A glycine followed by two lysines gives this site its character: with no side chain of its own, it leaves a stretch of backbone open right beside two positive charges. The target is a DUF2642 domain-containing protein from Bacillales, possibly just one domain of it, and the binder is an antibody Fv.

Target sequence: MQMQMPQPVFHIDPYVYQTLQTVVGKKLVVDTPRGTVRGLLADVKPDHIVIKAVDSDSTFFIRIQQIIWIMPE

Starting Fv: VH: QVQLQQSGPRLVRPSQTLSLTCAISGDSVTNDDVFWSWIRQSPSRGLEWLGRTHYFKEWLNKYAVSVESRITVNPDTSRNQFTLQLNSVTPEDTALYYCARESSGSGPGHYLDYWGQGTLVTVSS VL: QSALTQPASVSGSPGQSITISCTGTSSDVGNYKVVHWYQQHPDKAPKVLLYEVSKRPSGVSSRFSGSKSGNTASLTISGLQAEDQADYHCQSLGDGALLVFGGGTKLTVL

Predicted complex (target, then binder):
């Protein structure tokens, strides 16, 4: 008998994910519980986004569930 | 006025690398407000977006899933151009290839506002 | 990778109005996604005809209009003219922010 190993389950906000895809390549402000990040939206994955900061060489990997709001500039 | 001028060989042998160049005038390949993209067109598959490169502090690339293991888009800032390299080609890669400027405009989504003249590439022995 | 669905061909007589549909899903055409349209004459590169559903670039006639409802975008050409005979392609931003095209529609002006 072959048993299925447990699989991880991920929560995805599909409408947030779809909306974020429409603004890839735009500069935006992202608000999180720990503060705001201003940068270019470089990539959108189902569970996180990649922001290349405007004011530094830092790259932020922000979990979508930690996004409070986004404001495209 | 933005213009895109394509060049490159029109015949490529199977298993070789397809390489095409797109020269930009009226804009800069480092313009961080736009993307530089390759598209191909065949009778069987119609228009097919292959990928893009974008400069923002570093080069950011995105490729179509169907070709991502074989494709590279390379910018050349000194010549103000970008190239397509598609490895390990087969006859199914025979198509009319276009470069284009990909713009997000002021709204959502991306569209292709300037296109090169097209290069018909045949993959055959 | 999923393509958007367009009719393979449509036809009309000069002066008539025709509509070309472009159908996808909620992840590429529906919800907050937008659709762009390209006109391609024989042996020419495509050119942007409409962007962001209904916006016209400078130089595009007001005879061309666009709309979107649910998962379907529509291109309407009023007052058909002989030079409108061309291929028409719709395009959206699909999953992973990848560009997706429709299969194309050949418009014949009778």
């Amino acid at each position: 008998m072959q048993m299925q190993m447990p699989q991880p389950v991920f929560h995805i906000d599909p409408y947030v994910y779809q909306t974020l895809q429409t603004v890839v390549g735009k500069k935006l402000v992202v608000d999180t519980p720990r503060g705001t990040v201003r940068g270019l939206l470089a990539d959108v994955k189902p569970d996180h986004i990649v922001i290349k900061a405007v004011d530094s060489d830092s790259t932020f990997f922000i979990r979508i569930q930690q996004i409070i709001w986004i404001m495209p500039e | 006025q933005v213009q895109l001028q394509q060049s490159g060989p029109r015949l490529v042998r199977p298993s070789q690398t397809l390489s095409l160049t797109c020269a930009i005038s009226g804009d800069s390949v480092t313009n961080d407000d736009v993307f530089w993209s390759w598209i191909r067109q065949s009778p069987s598959r119609g228009l097919e977006w292959l990928g893009r490169t974008h400069y923002f502090k570093e080069w950011l690339n995105k490729y179509a899933v169907s070709v991502e293991s074989r494709i590279t888009v390379n910018p050349d800032t000194s010549r103000n151009q970008f190239t397509l390299q598609l490895n390990s080609v087969t006859p199914e890669d025979t198509a009319l290839y276009y470069c284009a400027r990909e713009s997000s405009g002021s709204g959502p989504g991306h569209y292709l506002d300037y296109w090169g003249q097209g290069t018909l590439v045949t993959v055959s022995s | 990778q999923s393509a958007l669905t367009q009719p393979a061909s449509v036809s009309g007589s000069p002066g008539q109005s025709i509509t070309i549909s472009c159908t996808g899903t909620s992840s590429d055409v529906g919800n907050y996604k937008v659709v762009h349209w390209y006109q391609q004459h024989p042996d020419k590169a495509p050119k942007v005809l409409l962007y962001e559903v209904s916006k016209r670039p400078s130089g595009v006639s007001s005879r061309f209009s666009g709309s979107k409802s649910g998962n379907t975008a529509s291109l309407t050409i009023s007052g058909l003219q002989a030079e409108d005979q061309a291929d028409y392609h719709c395009q959206s931003l699909g999953d992973g922010a990848l560009l997706v095209f429709g299969g194309g529609t050949k418009l014949t002006v009778l």

All structures and outcomes here are computed, and none has been tested at the bench. Binder residues are marked heavy or light, and all others belong to the target. Numbering runs sequentially along each chain, without an antibody scheme. Each trial starts from the best design so far, the baseline.

## Trial 1: Heavy 56 and 107, light 32 and 95

The swaps are heavy F56->L, heavy G107->D, light Y32->A and light D95->Y. Heavy F56 in CDR-H2 nestles among target K27, L40, K52 and V54, and the heavy G107 backbone hydrogen-bonds to K26. Light Y32 grazes T19 and T22, while light D95 grazes Y17 and Q21.

The result is a large predicted loss, so the baseline stays. The variant cannot be placed reliably on the target. Losing a well-surrounded aromatic ring is a plausible cause, but any of the swaps could contribute.

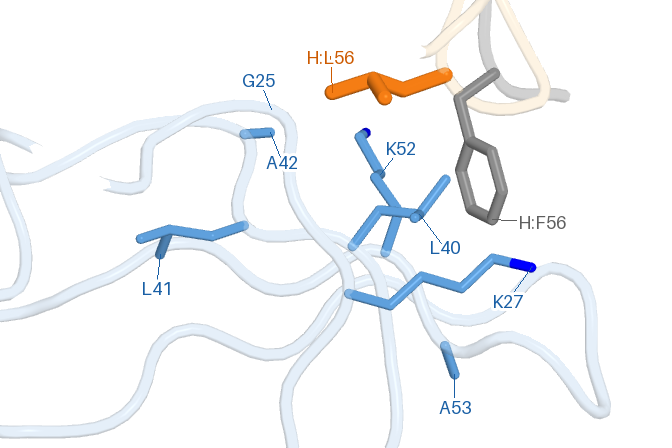
Heavy F56->L, with the old side chain gray, the new one orange, and target residues including K27, L40 and K52 blue. Here and below, any dashes link polar atoms that lie close in one sampled model; some don't hold up in repeat predictions, and the text doesn't count them.

## Trial 2: Heavy 104

Heavy S104->T adds a methyl group to a CDR-H3 residue whose backbone hydrogen-bonds to target K26.

Computed binding goes up, and the swap joins the baseline. Threonine keeps that bond and also rests against G25 and K26, while light K33 gains packing with Q21. The closer fit may explain the gain.

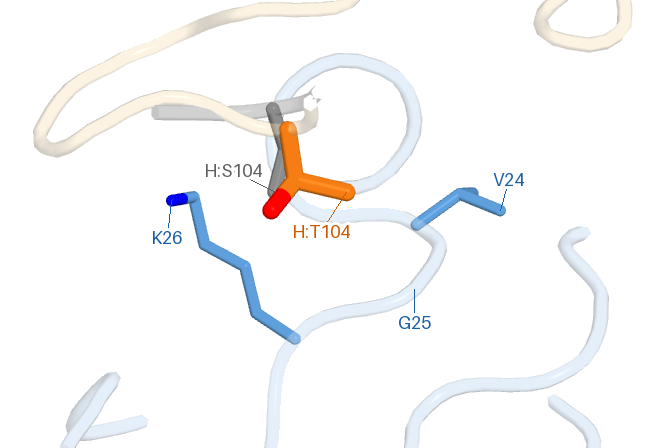
Heavy S104->T beside target V24, G25 and K26.

## Trial 3: Heavy 35

Heavy F35->M replaces a CDR-H1 ring that lies against target G25 with a flexible hydrophobic chain.

The swap is predicted to be neutral and is not kept. Methionine makes no lasting target contact, but heavy H54 now touches G25, which may compensate.

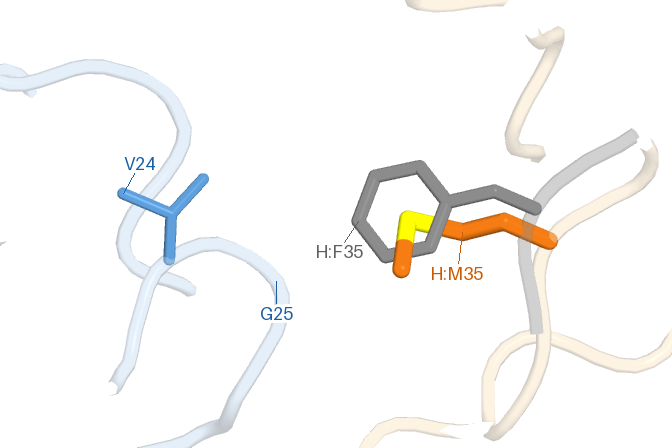
Heavy F35->M near target V24 and G25.

## Trial 4: Light 31, 32, 95 and 97

This trial combines light N31->F, light Y32->L, light D95->S and light A97->S. In the baseline, light N31 and light Y32 both touch target Y15, and light A97 touches V24. Hydrogen bonds run from light N31 to Q18 and from light D95 to Y17 and Q21.

The variant is expected to be a weaker binder and is dropped. Light F31 meets Y15 and Q18, light L32 meets T19, and light S97 stays on V24, but light S95 has no steady partner. The lost hydrogen bonds to this polar helix are a likely cost, though no swap is isolated.

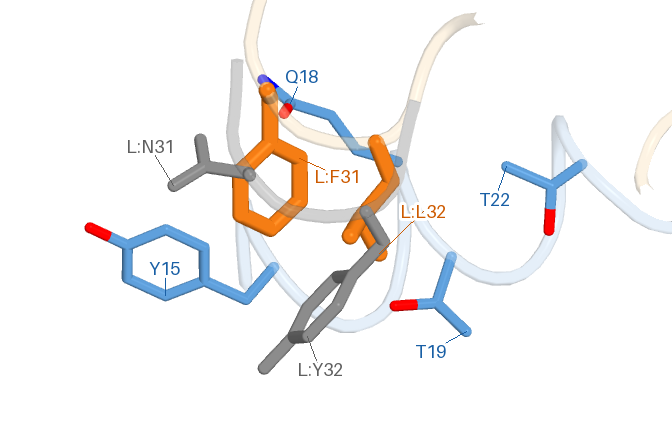
Light N31->F and light Y32->L with target Y15, Q18, T19 and T22.

## Trial 5: Heavy 106 to 108, light 32

Heavy S106->M, heavy G107->A and heavy P108->I come with light Y32->L. Heavy S106 brushes target K26, heavy G107 bonds to it through the backbone, heavy P108 sits on T22, and light Y32 leans on Y15.

Computed binding goes down, and the baseline stands. Heavy I108 still reaches T22, but heavy M106 and heavy A107 only skim K26, and light L32 leaves Y15 for a faint contact with T19. The new hydrophobic groups seem to offer little in return for the lost contacts.

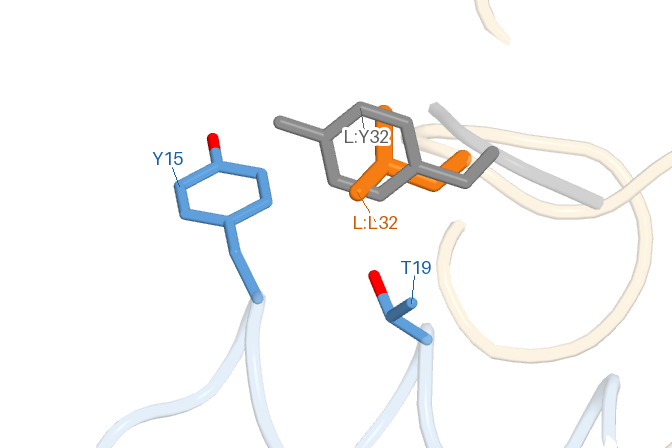
Light Y32->L with target Y15 and T19.

## Trial 6: Heavy 110

Heavy H110->V changes a CDR-H3 side chain that hydrogen-bonds to the backbone of target V24.

This is predicted to be deleterious and is discarded. Valine has no stable contact, and the packing of heavy T104 on G25 and heavy P108 on T22 also goes. A new salt bridge from heavy D33 to K27 does not make up the difference. The position probably needs a hydrogen-bonding side chain long enough to reach the target backbone.

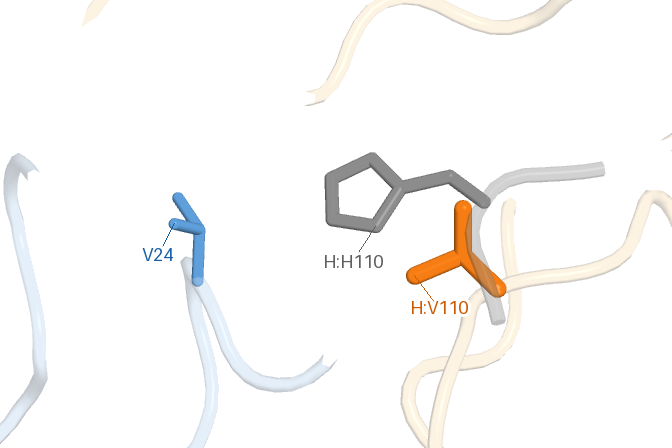
Heavy H110->V opposite target V24.

## Trial 7: Heavy 54 and 60, light 32 and 94

Here the swaps are heavy H54->W, heavy L60->Y, light Y32->A and light G94->S. Heavy H54 contacts target L40, heavy L60 contacts K52, light Y32 contacts Y15, and light G94 only just reaches Q21.

Computed binding falls sharply, and nothing is kept. There is no trustworthy bound arrangement to inspect. Two larger aromatics may crowd CDR-H2 against the target strands, although light Y32->A, shared with trial 1, is also a suspect.

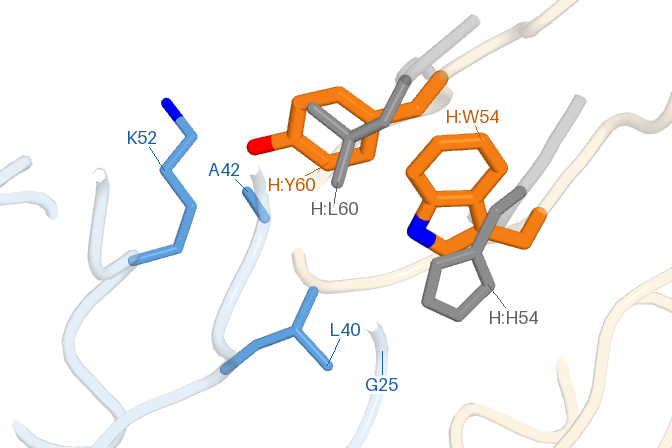
Heavy L60->Y and heavy H54->W with target G25, L40, A42 and K52.

## Trial 8: Heavy 56 and 60, light 94 and 95

Heavy F56->S and heavy L60->Y are paired with light G94->T and light D95->S. Heavy F56 covers target K27, L40, K52 and V54, with heavy L60 also on K52. Light G94 skims Q21, and light D95 hydrogen-bonds to Y17 and Q21.

This design is expected to be a much weaker binder and is set aside. It has no dependable modelled placement. As in trial 1, both heavy F56 and light D95 are gone, which suggests that at least one matters without saying which.

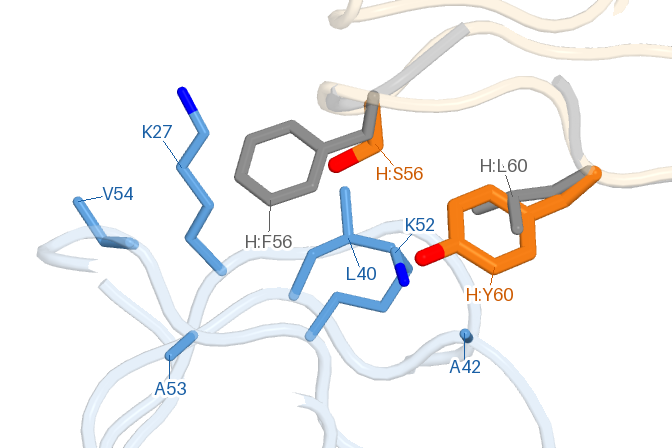
Heavy F56->S and heavy L60->Y, laid onto the earlier design's pose, with target K27, L40, K52 and V54.

## Trial 9: Heavy 35

Heavy F35->W enlarges the ring that lies over target G25.

The outcome is a predicted loss, so phenylalanine stays. Tryptophan still touches G25, but heavy K62 loses its salt bridge to D43 and heavy T104 comes off G25. The extra bulk may nudge neighbouring parts of the interface out of place.

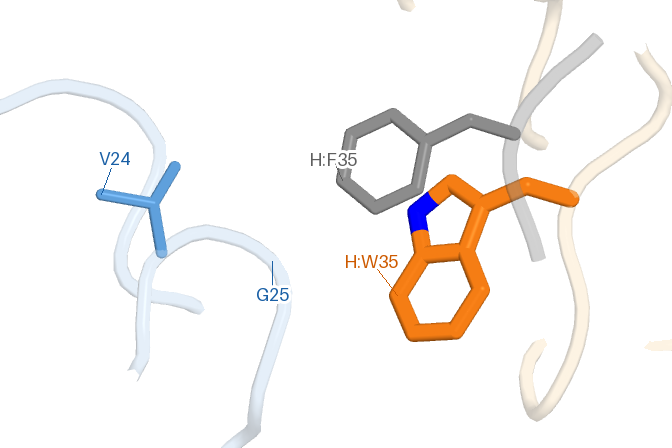
Heavy F35->W near target V24 and G25.

## Trial 10: Heavy 107

Heavy G107->A, now alone, alters the glycine whose backbone hydrogen-bonds to target K26.

Computed binding is about the same, and the baseline is unchanged. Alanine only brushes K26, and heavy T104 loses both its bond to K26 and its packing on G25. The contacts do not explain why this costs so little.

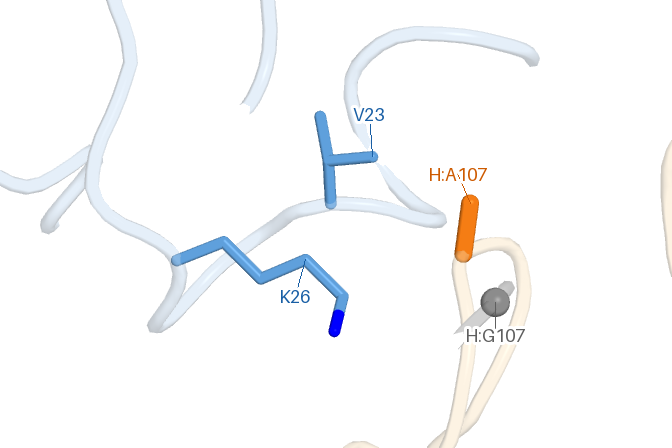
Heavy G107->A with target V23 and K26.

## Trial 11: Heavy 108

Heavy P108->R puts a long, charged side chain where proline rests on target T22.

It is predicted to be neutral and is not adopted. Arginine hardly reaches T22, and the backbone bonds from heavy T104 and heavy G107 to K26 disappear. Together with trial 10, this suggests that those bonds are dispensable.

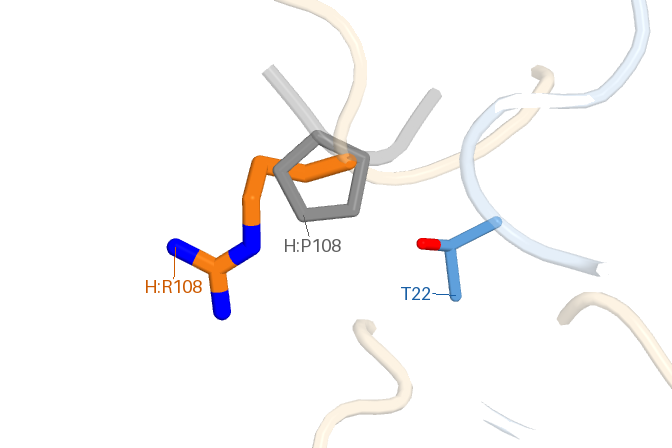
Heavy P108->R beside target T22.

## Trial 12: Heavy 54, 104 and 110, light 27

The swaps are heavy H54->Q, heavy H110->W, light S27->F and the reversion heavy T104->S. Heavy H54 touches target L40, heavy H110 bonds to the V24 backbone, heavy T104 engages G25 and K26, and light S27 grazes Q18 and Q21.

This is a predicted gain, and all four enter the baseline. Heavy Q54 hydrogen-bonds to the G25 backbone. Heavy W110 keeps the V24 bond and spreads over G25 and K26, while heavy S104 makes only slight contact with K26. Light F27 lies against Q18.

Tryptophan, like histidine and unlike valine, has a ring NH to donate, and it may take over the packing that heavy T104 supplied. Still, the credit belongs to the set.

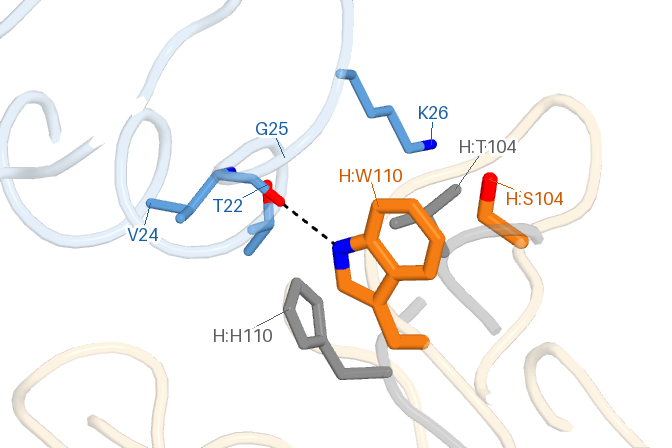
Heavy H110->W and heavy T104->S with target T22, V24, G25 and K26.

## Trial 13: Light 32

Light Y32->P changes a CDR-L1 tyrosine that, in this baseline, has only a glancing contact with target T19.

The swap is predicted to be beneficial and is carried forward. Proline fits against Q18 and T19, and heavy Q54 adds packing on G25. A compact ring that restrains the backbone may help the loop sit close to the helix.

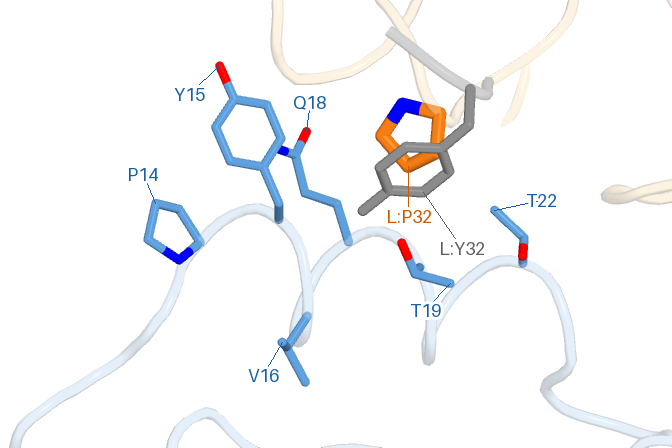
Light Y32->P with target residues including Y15, Q18, T19 and T22.

## Trial 14: Heavy 108

Heavy P108->I trades the proline on target T22 for a branched hydrophobic residue.

Computed binding holds level, so proline remains. Isoleucine only skims T22, while light N31 gains packing on Y15 and light K33 on Q21. Heavy G107->A and heavy P108->I each look harmless alone, albeit on different baselines, so the loss in trial 5 may come from its other swaps or from the combination.

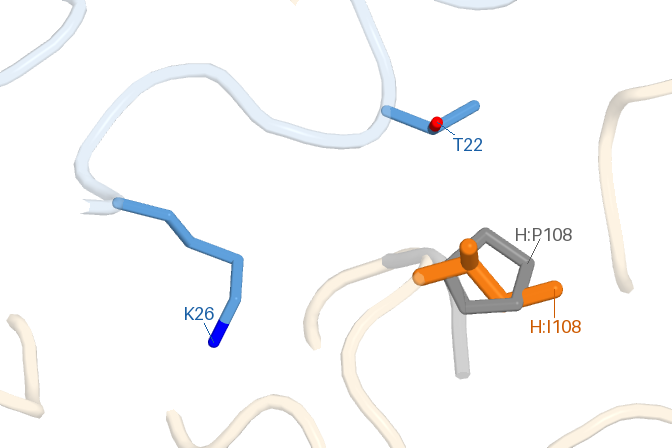
Heavy P108->I with target T22 and K26.

## Trial 15: Light 32

Light P32->W puts a large aromatic in place of the proline tucked against target Q18 and T19.

The variant is expected to be a weaker binder and is not retained. Tryptophan finds no consistent contact, and light L93 loses its packing on Q21. It is probably too bulky to sit where proline does, and it gives up the backbone restraint.

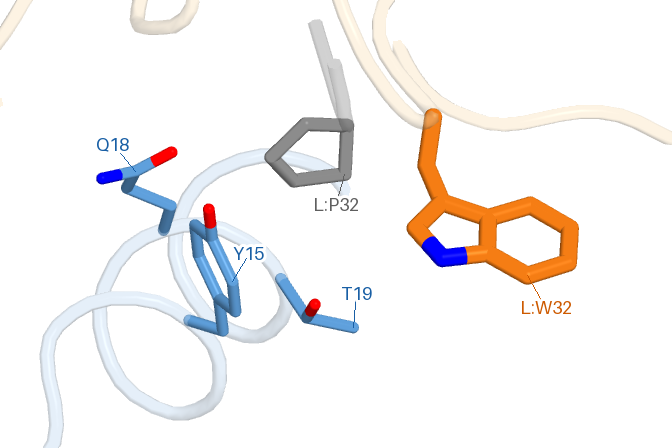
Light P32->W with target Y15, Q18 and T19.

## Trial 16: Heavy 35

Heavy F35->G removes the side chain that covers target G25.

This is predicted to be deleterious, and the baseline stays. Glycine makes no steady contact, but neither does the tolerated methionine, so contacts alone do not explain the loss. Heavy 35 probably has to fill a certain volume, with glycine too small and tryptophan too large.

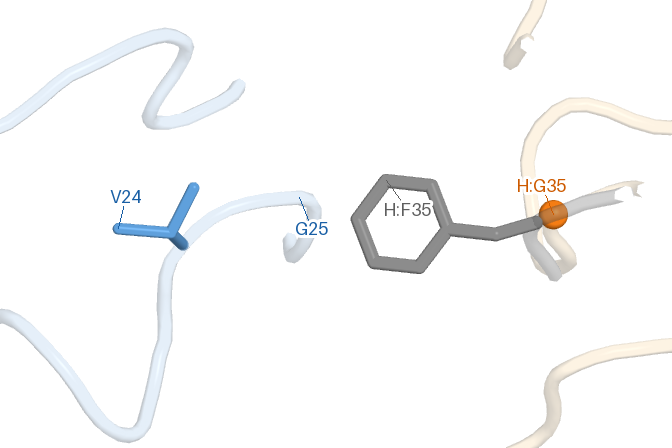
Heavy F35->G near target V24 and G25.

## The resulting design

The best design comes from trial 13 and differs from the start by heavy H54->Q, heavy H110->W, light S27->F and light Y32->P. It is expected to be a much stronger binder than the starting Fv, though its modelled interface is only moderately certain.

Final Fv: VH: QVQLQQSGPRLVRPSQTLSLTCAISGDSVTNDDVFWSWIRQSPSRGLEWLGRTQYFKEWLNKYAVSVESRITVNPDTSRNQFTLQLNSVTPEDTALYYCARESSGSGPGWYLDYWGQGTLVTVSS VL: QSALTQPASVSGSPGQSITISCTGTSFDVGNPKVVHWYQQHPDKAPKVLLYEVSKRPSGVSSRFSGSKSGNTASLTISGLQAEDQADYHCQSLGDGALLVFGGGTKLTVL

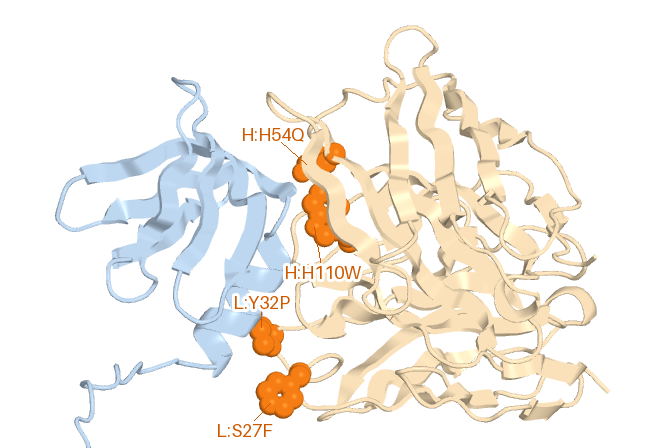
The whole final complex, with the target pale blue, the binder pale orange, and side chains that differ from the start as orange spheres.

The predictions favor covering target G25 while hydrogen-bonding to the open backbone there. Heavy Q54 and heavy W110 do both, although they arrive in the same set of swaps, and heavy 35 suits a hydrophobic residue the size of phenylalanine or methionine. Nearby, the favored design keeps aromatic heavy F56 among K27, L40, K52 and V54. It also retains features that no trial tests: salt bridges from heavy D32, heavy E58 and heavy K62 to K27, K52 and D43 respectively, and bonds from heavy K57 to the target backbone.

Along the helix, the predictions favor compact proline at light 32 and, less certainly, a hydrogen-bond acceptor such as light D95 facing Y17 and Q21. Heavy 107 and heavy 108 tolerate the single swaps tried. The predictions argue against valine at heavy 110, tryptophan at light 32, either extreme of size at heavy 35, and combinations that remove heavy F56 or add bulky aromatics to CDR-H2.